# A nanobody against a Xanthobacter head-tail joining protein

The starting design is a nanobody that sits across a helix and the neighboring strands of its target, the head-tail joining protein from Xanthobacter. All structures and binding outcomes here come from computational prediction, not measurement.

Target sequence: MDAYSAGVDLYFEDPHLGRSALYRAGGVGSGLTVTVVETRSDAEASYGQARVVAETGVFDLRVSEVSAPAEGDTLTFKGRTYVVTGAPVMNAARDVWTLTTRPS

Starting design: EVQLQASGGGFVQPGGSLRLSCAASGSISSVYIVGWFRQAPGKEREFVSAIRTSGPPRSYYADSVKGRFTISRDNSKNTVYLQMNSLRAEDTATYYCAPNDRGPNPDETPYWGQGTQVTVSS

Modelled complex:
Amino acid sequence: MDAYSAGVDLYFEDPHLGRSALYRAGGVGSGLTVTVVETRSDAEASYGQARVVAETGVFDLRVSEVSAPAEGDTLTFKGRTYVVTGAPVMNAARDVWTLTTRPS
Amino acid sequence: EVQLQASGGGFVQPGGSLRLSCAASGSISSVYIVGWFRQAPGKEREFVSAIRTSGPPRSYYADSVKGRFTISRDNSKNTVYLQMNSLRAEDTATYYCAPNDRGPNPDETPYWGQGTQVTVSS
Repeated sequence: MDAYSAGVDLYFEDPHLGRSALYRAGGVGSGLTVTVVETRSDAEASYGQARVVAETGVFDLRVSEVSAPAEGDTLTFKGRTYVVTGAPVMNAARDVWTLTTRPS
Repeated sequence: EVQLQASGGGFVQPGGSLRLSCAASGSISSVYIVGWFRQAPGKEREFVSAIRTSGPPRSYYADSVKGRFTISRDNSKNTVYLQMNSLRAEDTATYYCAPNDRGPNPDETPYWGQGTQVTVSS
């Protein structure tokens, strides 16, 4: 176990939550290896009529790793590439971005 | 800054159940995530479970507790719960809850607080 963690790093650096991904601004270039937390809503695990397509990905990403994510950026995670859709959302503490994505 | 207080520990026989509470001093929706960790004497602190507390809830579990423990939150009570079922002797530990909120250096002992003791023994 690593002896050091700052608040949000405690969770991102835990292997039960955080996993490596490759982030590319605008979907181009060699990219940046980052750690993301893939989120699966507990509400999405229960039945819901409004959820027709299950391929949307929701990823949390630390602001310290990517300061200005944007629509059209891509994230390669577990061998699949996702495109950021819409504006990324920053949490109240301003240390985590939530990205809504679709497969590309 | 949100401060958390763990409670609800106790003595229980193997196979029994306990529910732990993690009560917040402020709104838990203002932090990203709240988690449970545990530490047995002579062992390193280990992750147990976490729940995302801003936006839609999302839960995470260590492999050793999947299927037996359930984490939940009640934002109106600013409390996160850990329902522990099918308890085993190896679950004996002091349990701590922690936010991702900014505070003192997370490496420091005061960050973890007092915790709540769970003892599983016949």

Numbering is sequential along each chain and follows no antibody scheme. Binder I33, F37, A50 and N100 surround Y11 on the target helix, while binder Y32 and R52 meet D60 on a target strand. The binder's framework residues F47, Y60 and A62 cover a target loop at D14, H16 and L17.

Each candidate makes one or more swaps in the baseline, the best binder so far.

## CDR3 and CDR1 at the target helix

Binder G103 has no lasting contact with the target. What does G103R do?

Computed binding goes down, and the candidate has no reliable pose. Lost contacts cannot explain this, though the loop may need glycine's backbone freedom.

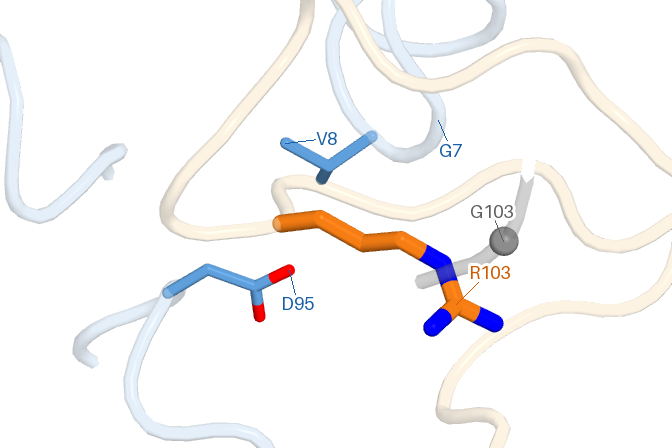
G103R near target G7, V8 and D95, with the old side chain gray, the new one orange and target residues blue. In every panel, a dashed line is a polar contact in that particular model; the text counts only contacts that most of the models share.

Binder N100 rests against target V8 and Y11. How does the smaller side chain of N100S fare?

Predicted binding is reduced, with no dependable placement on the target. In this design, serine may be too small to hold the loop against the helix.

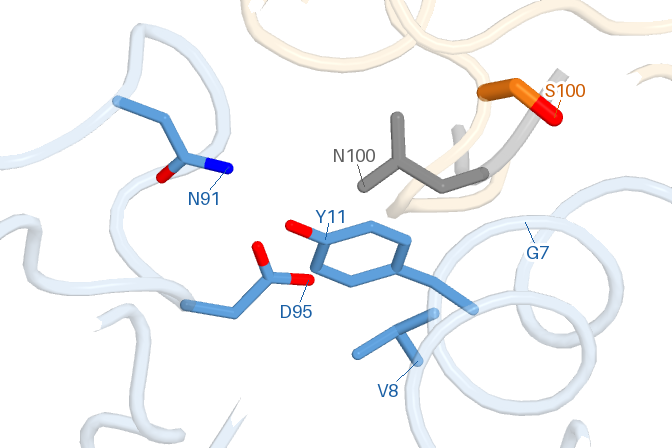
N100S beside target G7, V8 and Y11.

Binder Y32 lies against target V8, F12, D60 and V96 and hydrogen-bonds to D60. What follows from Y32A?

The swap is predicted to destabilize the complex, and the pose is uncertain. Alanine probably leaves the nonpolar patch uncovered, and it has no hydroxyl to offer the aspartate.

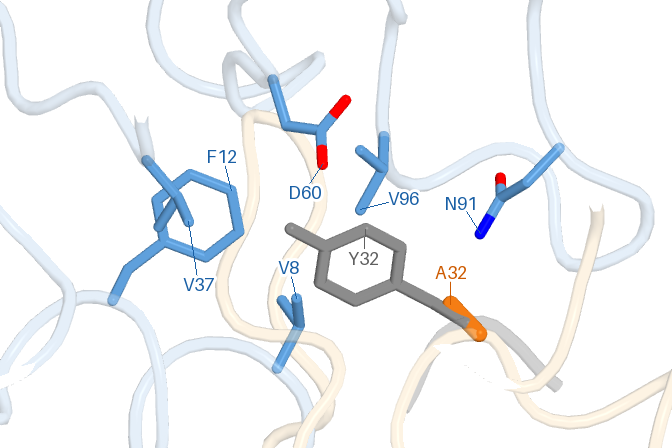
Y32A among target V8, F12, D60 and V96.

## CDR2 and the surroundings of target Y11

Binder R52 forms a salt bridge with target D60 and a hydrogen bond to target T98, while the backbone of binder A98 hydrogen-bonds to target Y11. What happens with R52G and A98G together?

The predicted effect is negative, and no clear binding mode emerges. Losing the salt bridge is a plausible cause, but glycines can also loosen the backbone, and the two swaps cannot be separated.

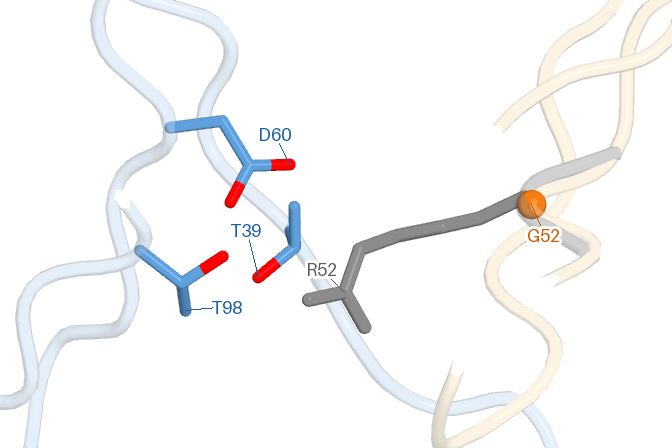
R52G opposite target T39, D60 and T98.

Binder I33 touches target Y11. Binder R58 lies along target T39 and R40, with hydrogen bonds to the side chain and backbone of T39. What is the effect of I33N with R58Q?

The pair is predicted to impair binding, and its contacts cannot be trusted. One swap puts a polar group beside an aromatic ring and the other removes a positive charge, so either could be responsible.

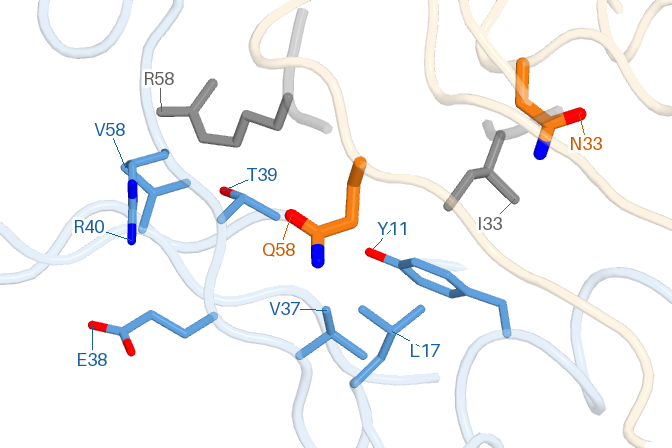
R58Q and I33N with target Y11, L17, T39 and R40.

What if binder R58, with those same contacts to target T39 and R40, is changed alone by R58K?

Computed binding goes up, and R58K enters the baseline. Lysine still leans on T39 but lacks arginine's hydrogen bonds. New ones appear next door, from the backbone of binder S59 to target D42 and from binder Y60 to the backbone of target E38. The slimmer side chain may let this stretch settle closer while keeping a positive charge near acidic residues.

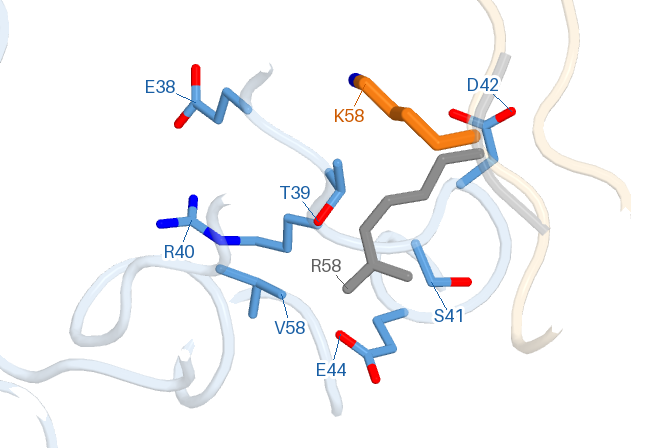
R58K alongside target E38, T39, R40 and D42.

Binder A98 bonds to target Y11 through its backbone, and binder Y111 only grazes target Y4 and L10. How do A98V and Y111W fare together?

Predicted binding is improved, and both swaps are carried forward. V98 keeps the backbone hydrogen bond, W111 finds no consistent contact, and binder Y32 regains the packing on target V8 seen in the starting design. The larger side chains may brace the base of CDR3, but neither can take the credit alone.

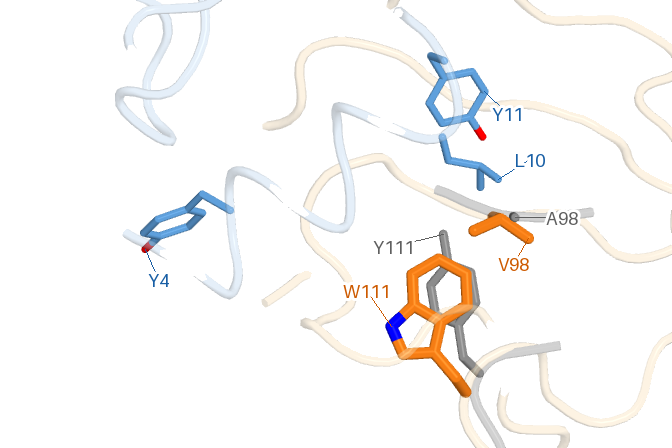
A98V and Y111W near target Y4, L10 and Y11.

## Along the helix from CDR1 to CDR3

Binder Y32 spans target V8, F12, D60 and V96, whereas binder P106 has no regular partner. What comes of Y32I with P106A?

Computed binding goes down sharply, leaving no credible pose. Isoleucine is nonpolar but lacks tyrosine's reach and its bond to D60. That reading agrees with Y32A, although losing the proline may also matter.

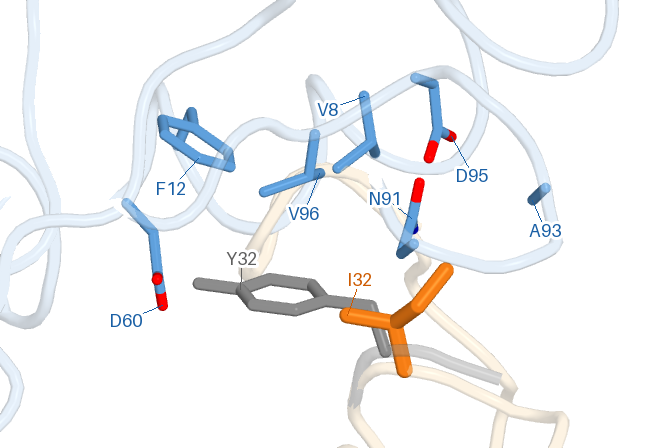
Y32I facing target V8, F12, D60 and V96.

In the present baseline, binder G103 brushes target A6 and G7. What does G103R do in this setting?

The predicted effect is again negative. Arginine makes only glancing contact with A6, so it seems to gain little in return for the lost flexibility.

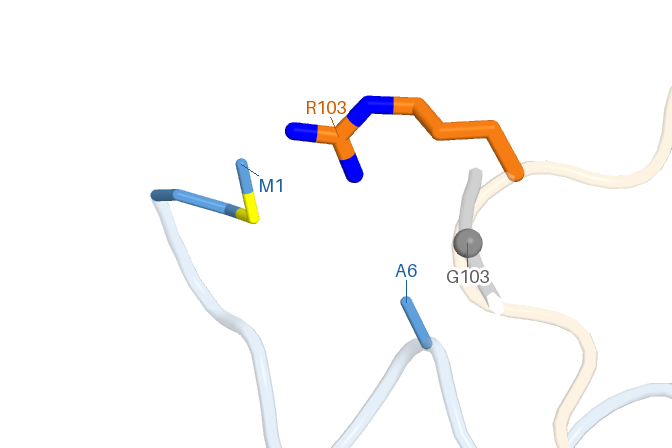
G103R near target M1 and A6.

Binder A50 sits against target Y11, and G103 skims target A6 and G7. How does the complex respond to A50P with G103Y?

Predicted binding is greatly reduced, and the binder's position is unresolved. Proline could distort the strand beside Y11, or tyrosine could disturb CDR3. This candidate does not distinguish the two.

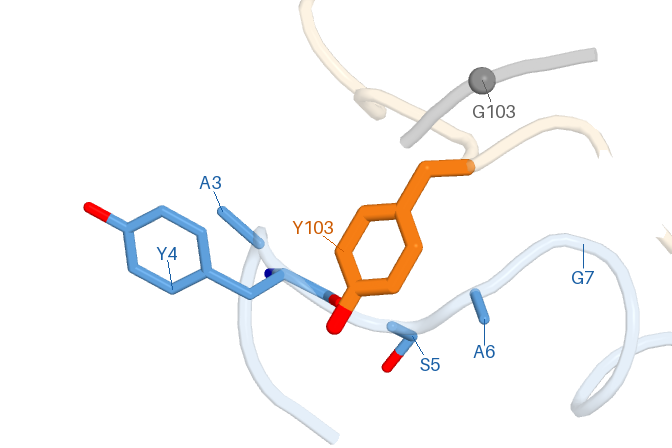
G103Y beside target A3 through G7.

Binder I33 presses on the ring of target Y11. What happens with I33M, which is also nonpolar?

The swap is predicted to impair binding severely, with no settled pose. The site probably suits isoleucine's compact, branched shape, which neither methionine nor the earlier asparagine supplies.

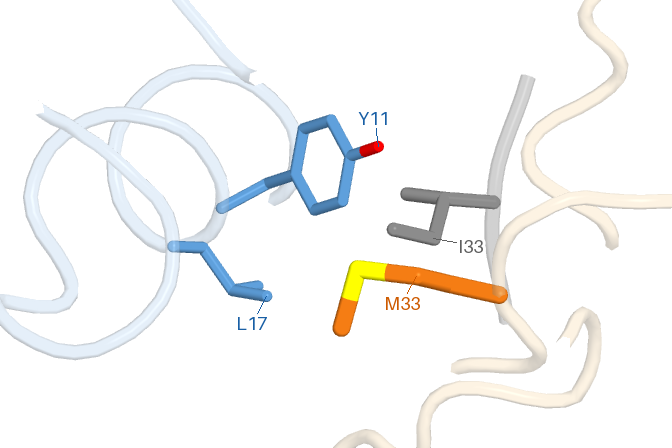
I33M next to target Y11 and L17.

What about a small side chain, G103S, where the binder's glycine passes target A6 and G7?

Computed binding goes down steeply, and serine makes no persistent contact. The contacts do not explain so large a loss. Since small and large replacements both fare poorly, the loop may adopt a shape that favors glycine.

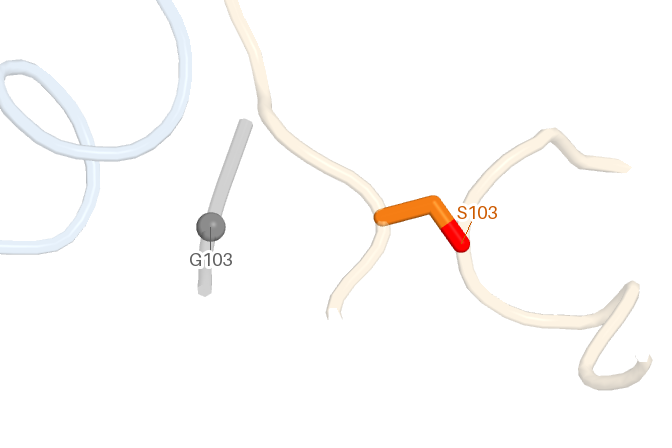
G103S, with no target residue close enough to be drawn.

Binder Y32 covers target V8, F12 and V96 and hydrogen-bonds to target D60. What is the result of Y32E?

It is predicted to destabilize the complex greatly, and no trustworthy arrangement is found. Glutamate would bring a negative charge next to D60 and onto a nonpolar patch, both likely to be costly.

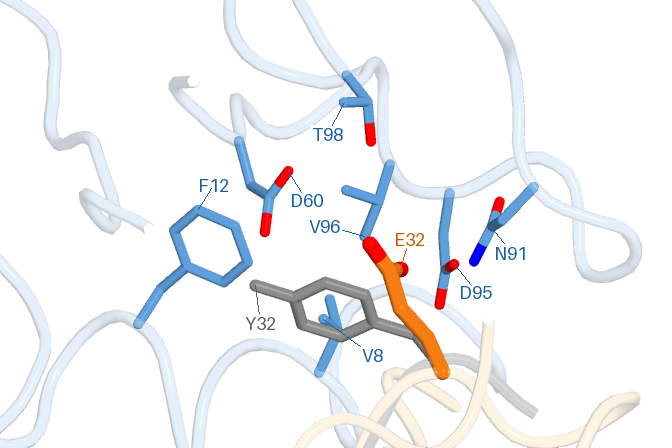
Y32E among target V8, F12, D60 and V96.

## Binder position 100 beside target V8

Binder N100 still touches target V8 and Y11, and by now it also shares a backbone-to-backbone hydrogen bond with V8. How does N100S fare on this baseline?

The swap is predicted to stabilize the complex and is kept. Serine preserves both the packing and the backbone bond, so the contacts alone do not explain the gain. The same swap lowers computed binding in the starting design. Perhaps the smaller side chain fits better only once the backbone is anchored to the helix.

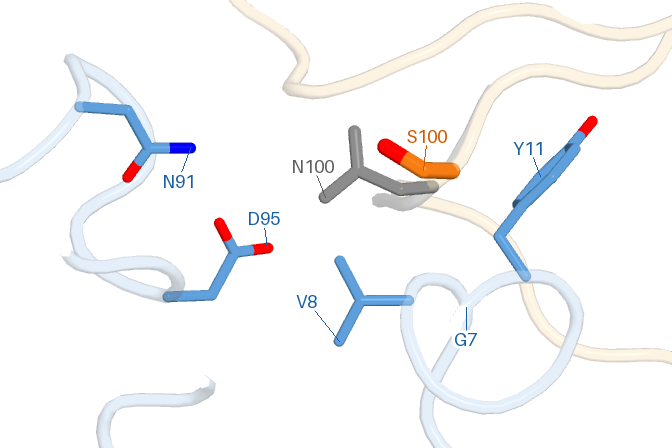
N100S with target G7, V8, Y11 and D95.

Binder S100 now holds that place against target V8 and Y11. What does the larger, nonpolar side chain of S100L do?

The predicted effect is strongly negative, and the candidate cannot be placed with confidence. Leucine probably crowds a spot where the two backbones come close, and it lacks the polar group that serine and asparagine both carry.

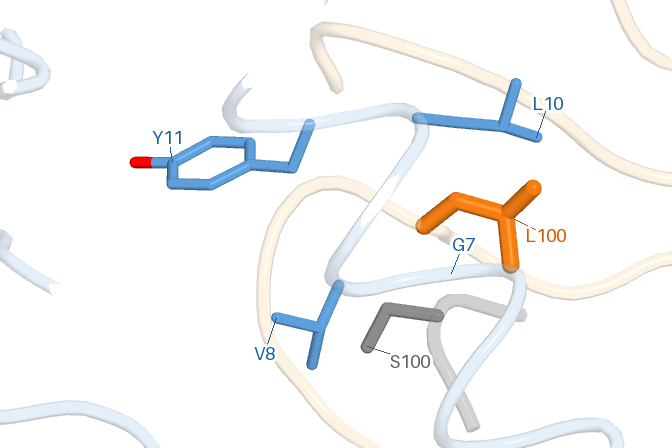
S100L beside target G7, V8, L10 and Y11.

## The CDR2 loop

Binder S54 makes only faint contact with target N91 and A92. What follows from S54I?

Predicted binding is much reduced, with no well-defined pose. Such light contacts explain little, but a bulky, branched residue may not suit this turn.

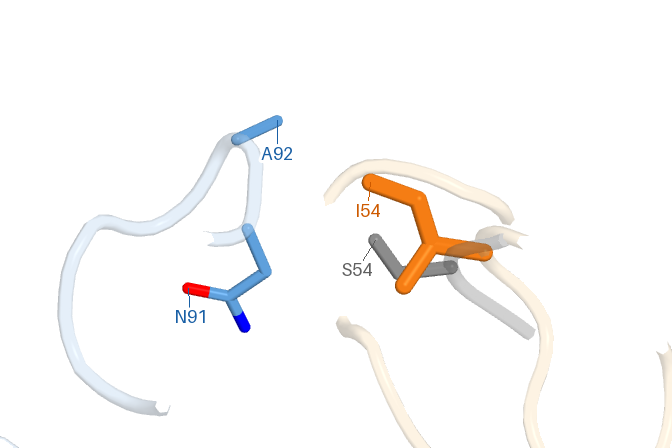
S54I near target N91 and A92.

Binder P57 just reaches target S41 and D42, and the backbone of binder V98 bonds to target Y11. What happens with P57G and V98A?

Computed binding goes down by a wide margin, and the pose is unreliable. Glycine may slacken CDR2, while alanine undoes part of an earlier favorable pair. The share of each is unknown.

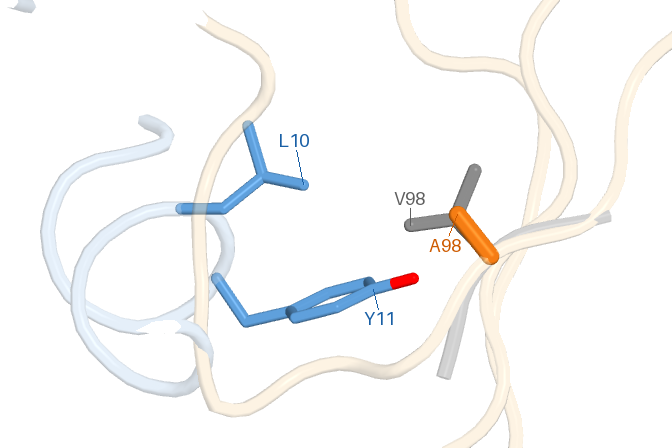
V98A beside target L10 and Y11.

Binder P56 lightly touches target S41. What does P56E do?

It is predicted to impair binding heavily. Glutamate still only grazes S41, but the binder shifts and its K58 loses contact with target T39. Proline may be holding the loop in shape, or the new charge may be unwelcome near target D42.

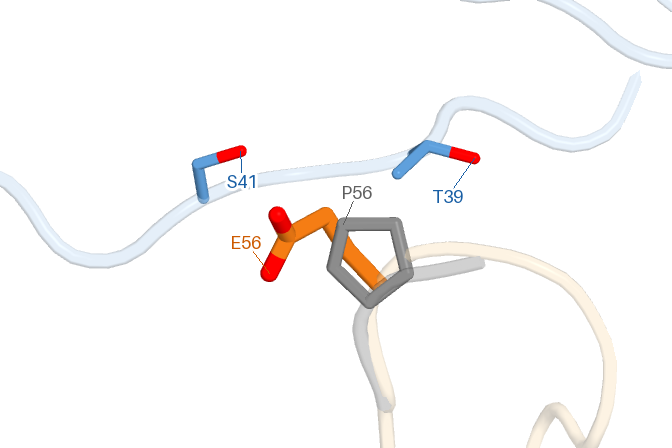
P56E near target T39 and S41.

## The interface as a whole

The best design carries R58K, A98V, N100S and Y111W. Its predicted binding is greatly improved over the start, though the modelled interface is only moderately certain. In this complex, binder W111 does rest on target L10, and binder P104 on target A3.

Final design: EVQLQASGGGFVQPGGSLRLSCAASGSISSVYIVGWFRQAPGKEREFVSAIRTSGPPKSYYADSVKGRFTISRDNSKNTVYLQMNSLRAEDTATYYCVPSDRGPNPDETPWWGQGTQVTVSS

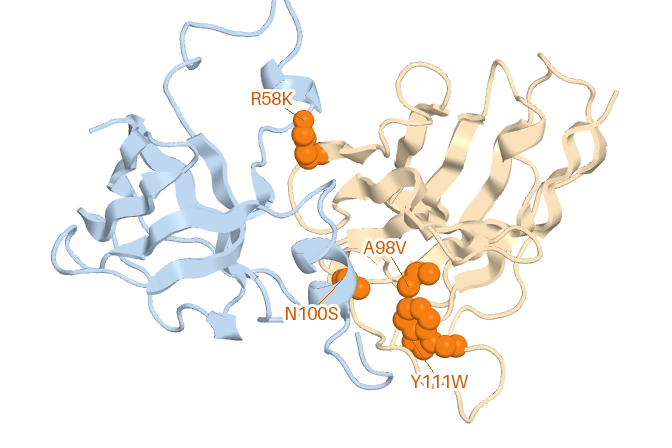
The whole final complex, with the target pale blue, the binder pale orange and the side chains that differ from the start as orange spheres.

The predictions favor a binder that fits closely around target Y11, with packing from I33, F37, A50 and S100 and backbone hydrogen bonds from G35 and V98. They prefer branched isoleucine at binder position 33 and, once the other retained swaps are present, small polar serine at 100. Binder V98 and W111 are supported as a pair.

Around target D60, they favor binder Y32, whose ring covers a nonpolar patch while its hydroxyl meets the acid, and they retain the salt bridge from binder R52. Lysine is preferred to arginine at binder position 58, beside target T39. The framework aromatics F47 and Y60 cover target L17, though no candidate tests them.

The predictions argue against a small or acidic residue at binder position 32, methionine at 33 and leucine at 100. They also favor leaving binder S54, P56 and G103 alone: these hardly touch the target, yet they probably shape the loops that do.